A lone tyrosine sits on a helix of the target, a poly(rC) binding protein-like protein from Bilateria (possibly a single domain of it). That helix and a neighboring strand form the site for a 90-residue minibinder.

Target sequence: MPVTLKLIVPASQCGSLIGKGGSKIKEIREITGASIQVASEMLPNSTERAVTLSGSADSITKSIYQICCVMLERRKIN

Starting binder: GISKEDEELLKHILLSAFNSLADNIVEEEMSGEESEEEREEVKQEILSIFEEILGGFLEAFLQVLKSGDVEELVKVVRENFYEAIEKIFS

This is the structural model for those sequences.
Amino acid sequence: MPVTLKLIVPASQCGSLIGKGGSKIKEIREITGASIQVASEMLPNSTERAVTLSGSADSITKSIYQICCVMLERRKIN
Amino acid sequence: GISKEDEELLKHILLSAFNSLADNIVEEEMSGEESEEEREEVKQEILSIFEEILGGFLEAFLQVLKSGDVEELVKVVRENFYEAIEKIFS
Repeated sequence: MPVTLKLIVPASQCGSLIGKGGSKIKEIREITGASIQVASEMLPNSTERAVTLSGSADSITKSIYQICCVMLERRKIN
Repeated sequence: GISKEDEELLKHILLSAFNSLADNIVEEEMSGEESEEEREEVKQEILSIFEEILGGFLEAFLQVLKSGDVEELVKVVRENFYEAIEKIFS
């Protein structure tokens, strides 16, 4: 069964998550198999944006791992 | 180690995932005939259980970030989430 989760990510980190020409987010989608959507606008009265993940529980777990790696400026390990 | 700021960022991300998962559980398990107060009460009970396991999840996440063993993370998530879900609905 597909699962959908919504992460709340500082807007300052969303650019790194997307990457130039969407290259980083495309890589993460490929590696994990998850559907990933970064909201174009901040949440109301917030400096954060929603990142919506969909897929199997395994795919979502892997995508959260990759997202955290990007935010900590760590290299992709897998 | 990671910096305290990095640890707080990871904690923030994990807590947002827990919040979203709790919403999903409430939407799936409750009929919609309950009041908003009843639904919020159940959500808070779910979140309190997730908070109990947060330390273990954060520790496991940090170890996987060091090792790069993503399959081990998947296993840890499965085991802890199954146990938490069983506790909520047992």

Initially, the binder's first helix lies along the strand, while its second and third helices meet around target Tyr65. Below, target residues are always marked as such, and all others are the binder's. Every structure and effect on binding described here is computed, not measured.

Problem: How does Ser20Met + Val64Thr + Lys66Arg compare with the starting design?

Solution: It ranks far worse. The mutant cannot be placed reliably on the target, so its contacts are unknown. Ser20 normally hydrogen-bonds to the backbone of target Lys6, and methionine, longer and lacking a hydroxyl, may fit poorly there.

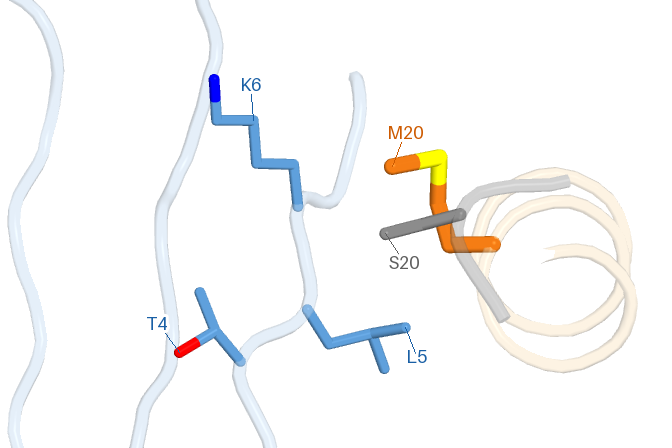
Ser20Met beside target Thr4, Leu5 and Lys6, with the old side chain gray, the new one orange and target residues blue. Here and below, any dashes link polar atoms that lie close in one sampled model; some don't hold up in repeat predictions, and the text doesn't count them.

Problem: What does Val64Ala + Ser90Ala do?

Solution: This mutant is predicted to bind better and becomes the running best. Ala64 still rests against target Tyr65 and adds a hydrogen bond to it from its own backbone, perhaps because a smaller side chain lets the ring approach. Ala17 also gains contact with target Leu5. Position 90 stays off the interface, though neither edit is tested alone.

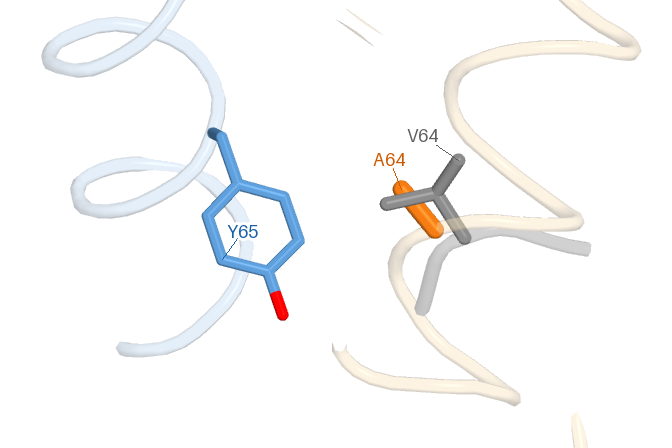
Val64Ala beside target Tyr65.

Problem: How does Glu29Ala + Glu83Lys fare?

Solution: The pair is predicted to be harmless but brings no gain and is not kept. Neither position has a lasting contact with the target, before or after.

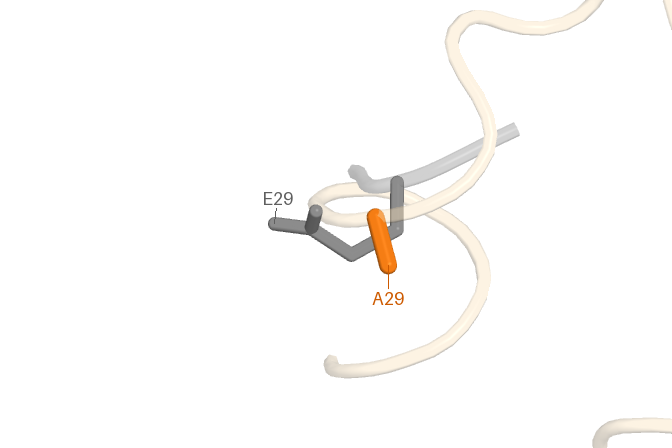
Glu29Ala, with no target residue close enough to draw.

Problem: What follows from Leu9Thr + Phe61Tyr + Val74Ile?

Solution: A much weaker binder is expected. Leu9 lies against target Pro10, Met71 and Arg75, whereas the shorter threonine meets only target Leu72. Tyr61 keeps target Ile64 but loses target Tyr65, and Ile74 retains valine's partners. Thinner nonpolar packing at 9 and 61 is a plausible cause.

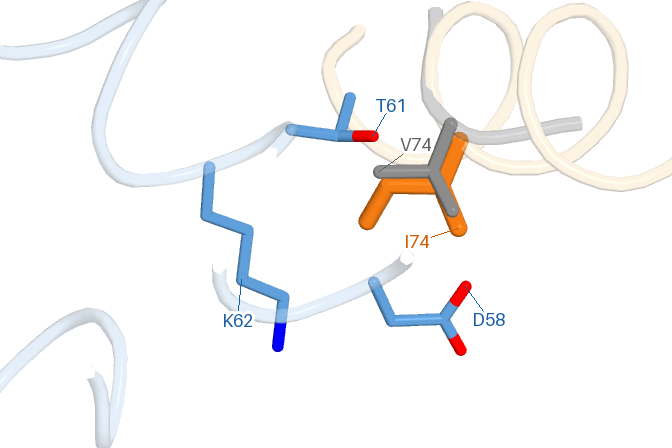
Val74Ile beside target Asp58, Thr61 and Lys62.

Problem: Where does Ser16Thr + Val74Arg rank?

Solution: Far worse than the running best. Thr16 preserves the hydrogen bond to the backbone of target Ile8 but loses target Leu7. Arg74 gives up valine's seat on target Asp58, Thr61 and Lys62, a surface that may suit a compact side chain better than a long, charged one.

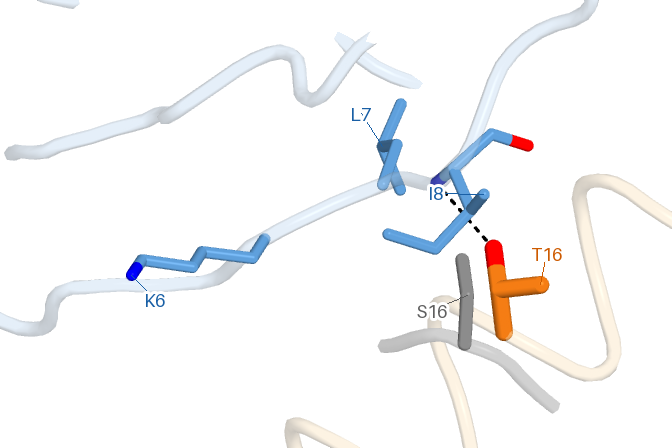
Ser16Thr beside target Lys6, Leu7 and Ile8.

Problem: What is the effect of His12Trp + Val77Tyr?

Solution: The mutant underperforms badly in silico. His12 hydrogen-bonds to target Glu48 and the backbone of target Ile8, but tryptophan, whose ring can donate a hydrogen bond yet lacks an accepting nitrogen, merely grazes them. Tyr77 likewise only brushes target Thr61, where valine sits firmly.

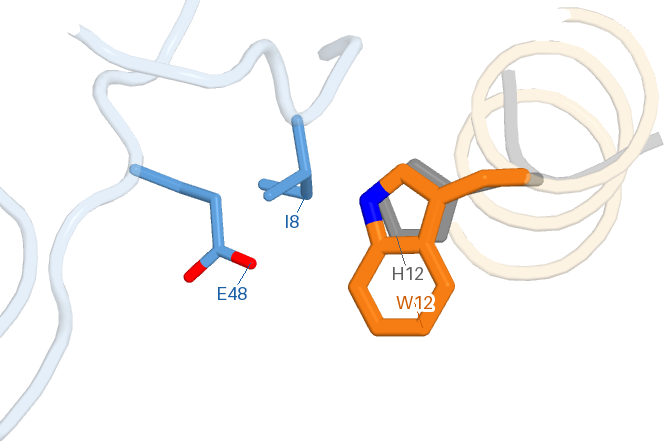
His12Trp beside target Ile8 and Glu48.

Problem: What happens with Ala17Arg + Arg78Lys?

Solution: It is predicted to bind far worse, and no dependable arrangement of the complex emerges. Arginine may not fit where Ala17 meets target Leu5, and lysine may not reproduce the salt bridge from Arg78 to target Asp58.

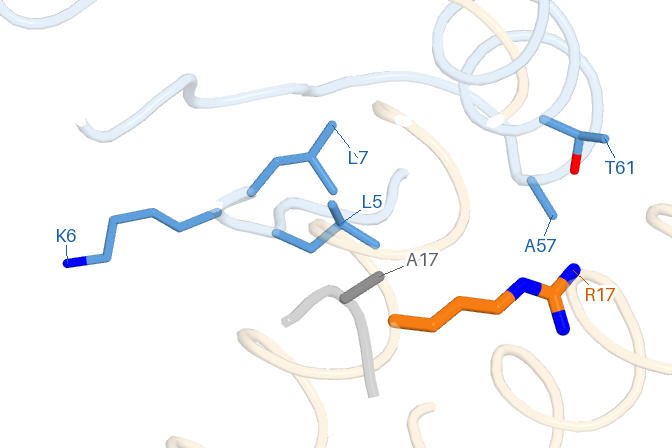
Ala17Arg laid onto the earlier design's pose, near target Leu5, Leu7 and Thr61.

Problem: How does Leu21Ala + Ala64Lys + Leu65Tyr compare?

Solution: It ranks much worse. Shortening residue 21 leaves it hardly reaching target Leu5. Lys64 loses alanine's packing and backbone hydrogen bond with target Tyr65. The binder's new tyrosine keeps target Cys69 and Leu72 but loses target Tyr65 and Cys68, so both strand and helix appear less well covered.

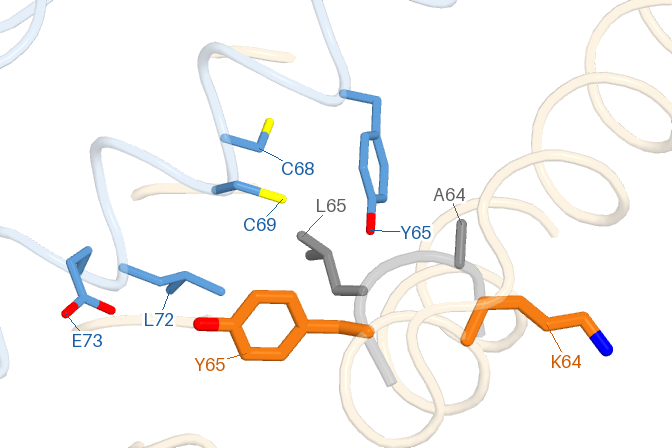
Leu65Tyr and Ala64Lys near target Tyr65, Cys68, Cys69 and Leu72.

Problem: What comes of Ser16Gln + Phe61Trp + Ala64Val?

Solution: The combination is predicted to be very harmful. Gln16 and Trp61 keep their predecessors' partners, but Val64 lacks the backbone hydrogen bond to target Tyr65. His12 also loses its bonds to target Ile8 and Glu48, suggesting that added bulk disturbs the fit beyond the edited positions.

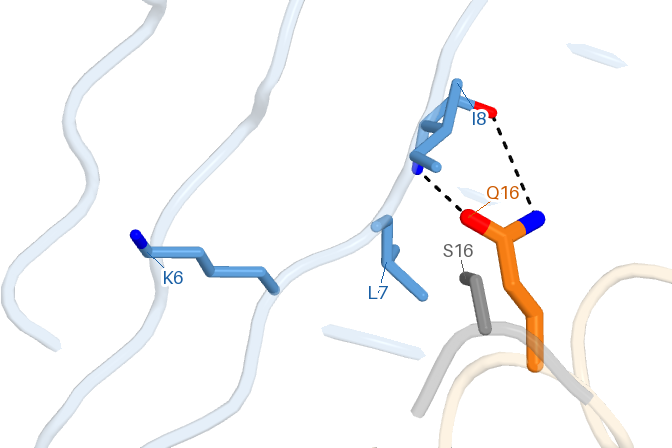
Ser16Gln beside target Lys6, Leu7 and Ile8.

Problem: How does Ile13Tyr + Ser16Phe + Leu73Trp perform?

Solution: It underperforms by a wide margin in silico. Tyr13 keeps target Met71 but loses target Leu7 and Val9. Phe16 has no hydroxyl for the backbone of target Ile8, and His12 loses its bond there too. A new hydrogen bond from Trp73 to the backbone of target Thr61 apparently cannot compensate.

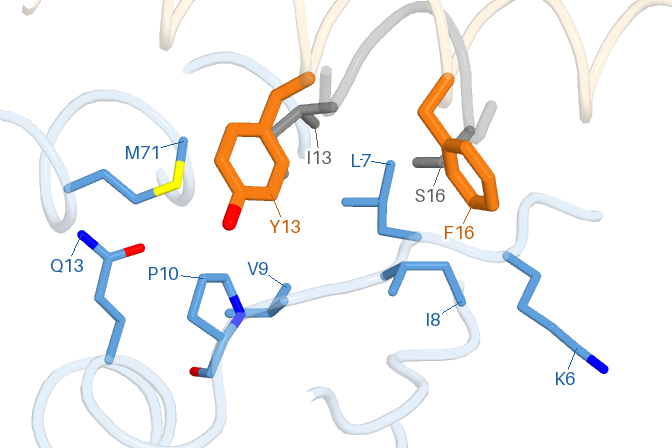
Ile13Tyr and Ser16Phe near target Leu7, Ile8, Val9 and Met71.

Problem: What about Leu65Pro + Leu73Val?

Solution: Predicted binding is far worse. The binder shifts, and Pro65 trades leucine's broad packing along the target helix for a backbone hydrogen bond to target Tyr65. Val73 no longer reaches target Thr61 or Tyr65. Proline may also distort the binder's second helix.

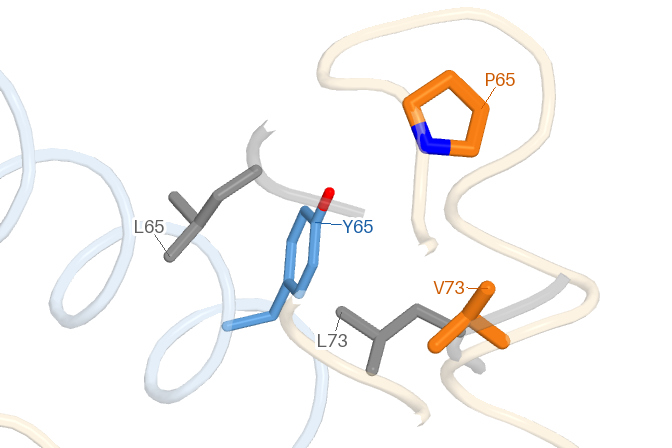
Leu65Pro and Leu73Val near target Tyr65, with the old binder laid onto the new pose.

Problem: Where does Ala17Glu + Leu21Ala + Ala64Trp stand?

Solution: It ranks far worse, with no trustworthy placement to inspect. The earlier contacts suggest that it puts a charge beside target Leu5, strips packing from that leucine and crowds target Tyr65.

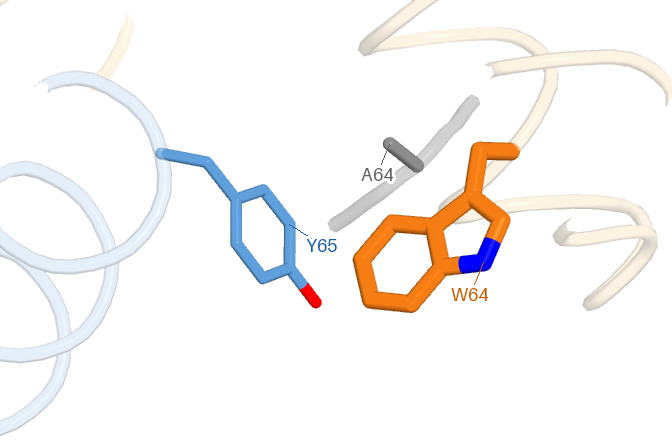
Ala64Trp laid onto the earlier design's pose, beside target Tyr65.

Problem: What does Gly68Met + Val70Gln do?

Solution: This mutant is expected to be a much weaker binder. Gln70 keeps target Tyr65, adds target Lys62 and hydrogen-bonds to target Gln66, while Met68, like glycine, only skims the surface. These local contacts do not explain the drop, although elsewhere Phe61 loses target Tyr65.

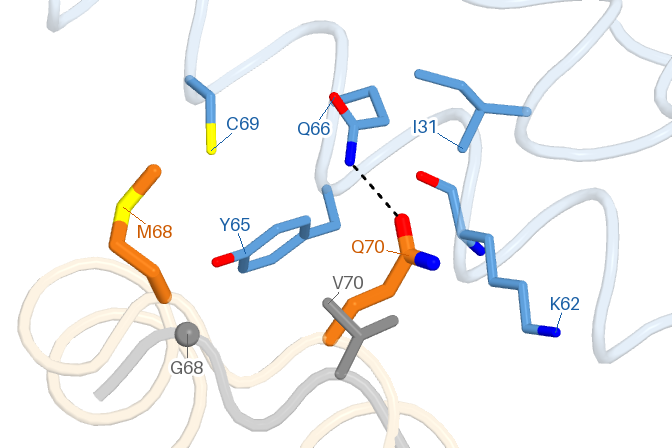
Val70Gln and Gly68Met near target Lys62, Tyr65, Gln66 and Cys69.

Problem: How does Glu72Ser + Asn80Glu compare?

Solution: It ranks about level with the running best, which stays. Old and new side chains at these third-helix positions make no persistent contact with the target.

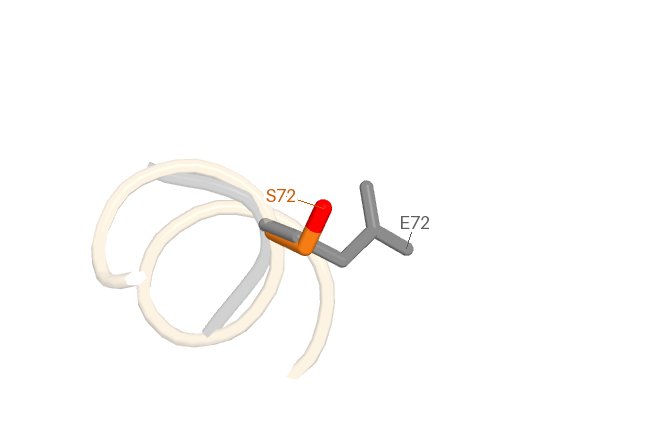
Glu72Ser, with no target residue within drawing range.

Problem: What follows from Glu29Ala + Glu36Pro + Glu86Lys?

Solution: Predicted binding is essentially unchanged, and the edits are dropped. All lie off the interface, which probably explains why even a proline and a charge reversal are tolerated.

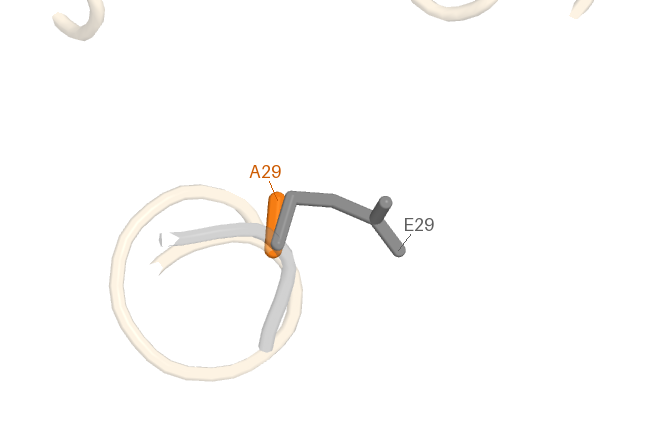
Glu29Ala, with no target residue near enough to show.

Problem: How does His12Gln + Phe61Asn fare?

Solution: It is predicted to bind much worse, and its position on the target is uncertain. Glutamine may not reproduce histidine's hydrogen bonds, and small, polar asparagine seems a poor substitute for a phenyl ring against target Ile64 and Tyr65.

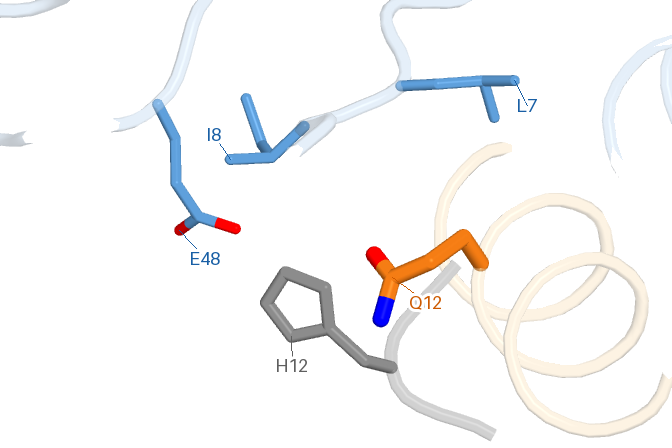
His12Gln laid onto the earlier design's pose, near target Leu7, Ile8 and Glu48.

Problem: What is the effect of Glu5Ala + Val70Gly + Leu73Met?

Solution: Together they are predicted to be very harmful. Ala5 forfeits a salt bridge to target Arg75, Gly70 has no side chain to press against target Tyr65, and Met73 keeps that tyrosine but loses target Thr61. Any of these losses could contribute.

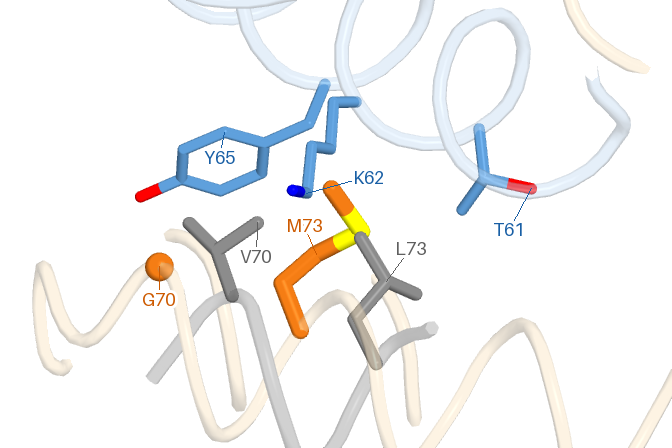
Leu73Met and Val70Gly near target Thr61, Lys62 and Tyr65.

Problem: What happens with Ala17Thr + Phe61Ile?

Solution: In silico, the mutant underperforms heavily. Thr17 makes only glancing contact with target Leu5, Leu7 and Ile64. Ile61 leaves target Ile64 and Tyr65 and just brushes target Cys68, suggesting that shape and reach matter here as well as nonpolar character.

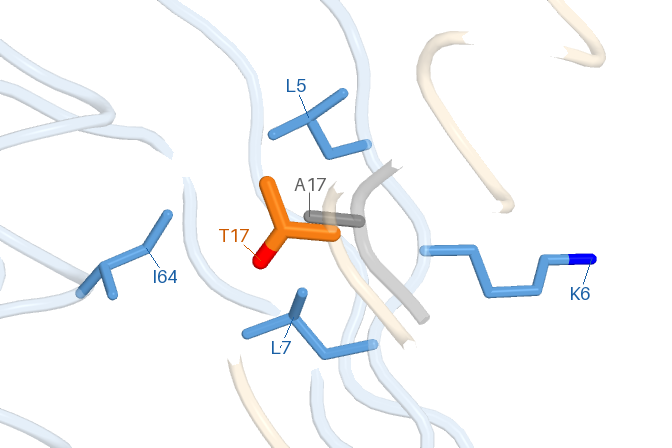
Ala17Thr near target Leu5, Leu7 and Ile64.

Problem: Where does Ile2Leu + Leu62Ile + Asn80Glu rank?

Solution: It outperforms the running best in silico and replaces it. Unlike isoleucine, Leu2 settles against target Leu72, and Leu10 regains target Cys68, though it also does so in many poorer mutants. Positions 62 and 80 remain off the interface. The leucine pairing may extend the nonpolar contact surface, but no mutant isolates it.

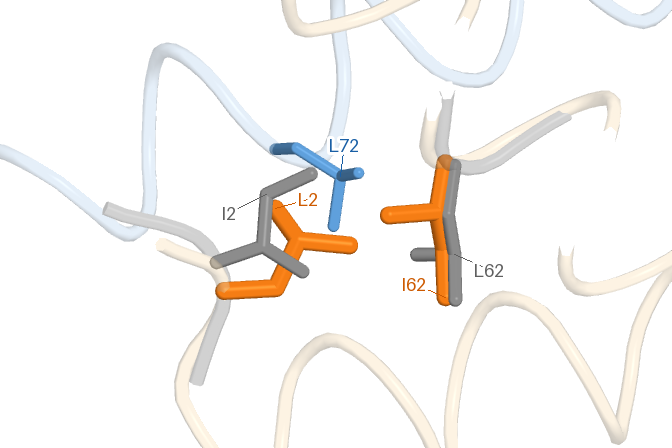
Ile2Leu and Leu62Ile, shown with target Leu72.

This mutant is the overall best. It carries Ile2Leu + Leu62Ile + Val64Ala + Asn80Glu + Ser90Ala and is predicted, with a confidently modelled interface, to bind far better than the start.

Final binder: GLSKEDEELLKHILLSAFNSLADNIVEEEMSGEESEEEREEVKQEILSIFEEILGGFLEAFIQALKSGDVEELVKVVREEFYEAIEKIFA

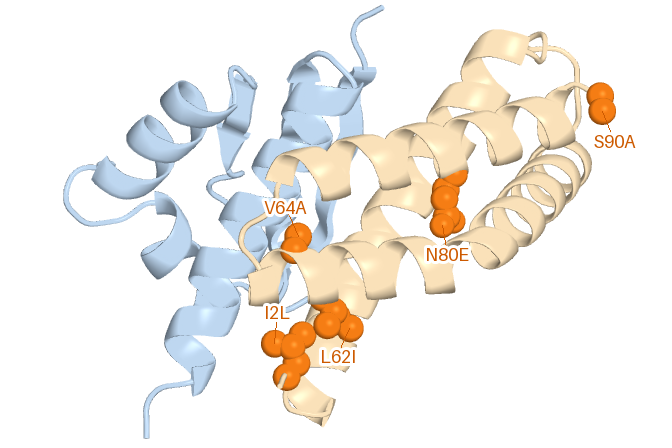
The whole final complex, with the target pale blue, the binder pale orange and side chains that differ from the start as orange spheres.

Along the target's strand, the predictions favor compact polar side chains that hydrogen-bond to its backbone: His12 and Ser16 to target Ile8, Ser20 to target Lys6, and Asn24 to target Thr4. Nonpolar Leu9, Ile13 and Leu21 pack alongside them.

Around target Tyr65, they favor a nonpolar collar of Phe61, Leu65, Val70 and Leu73, with a small alanine at 64. Val74 and Val77 cover target Thr61, and Leu2 covers target Leu72. Salt bridges join Asp6, Glu71 and Arg78 to target Arg75, Lys62 and Asp58, respectively.

Because the edits come in groups, individual preferences remain inferences. Still, the predictions argue against bulky or charged replacements facing the strand, larger residues at 64, and trimming the collar or making it polar. Mutants that alter only polar positions away from the target leave predicted binding about the same.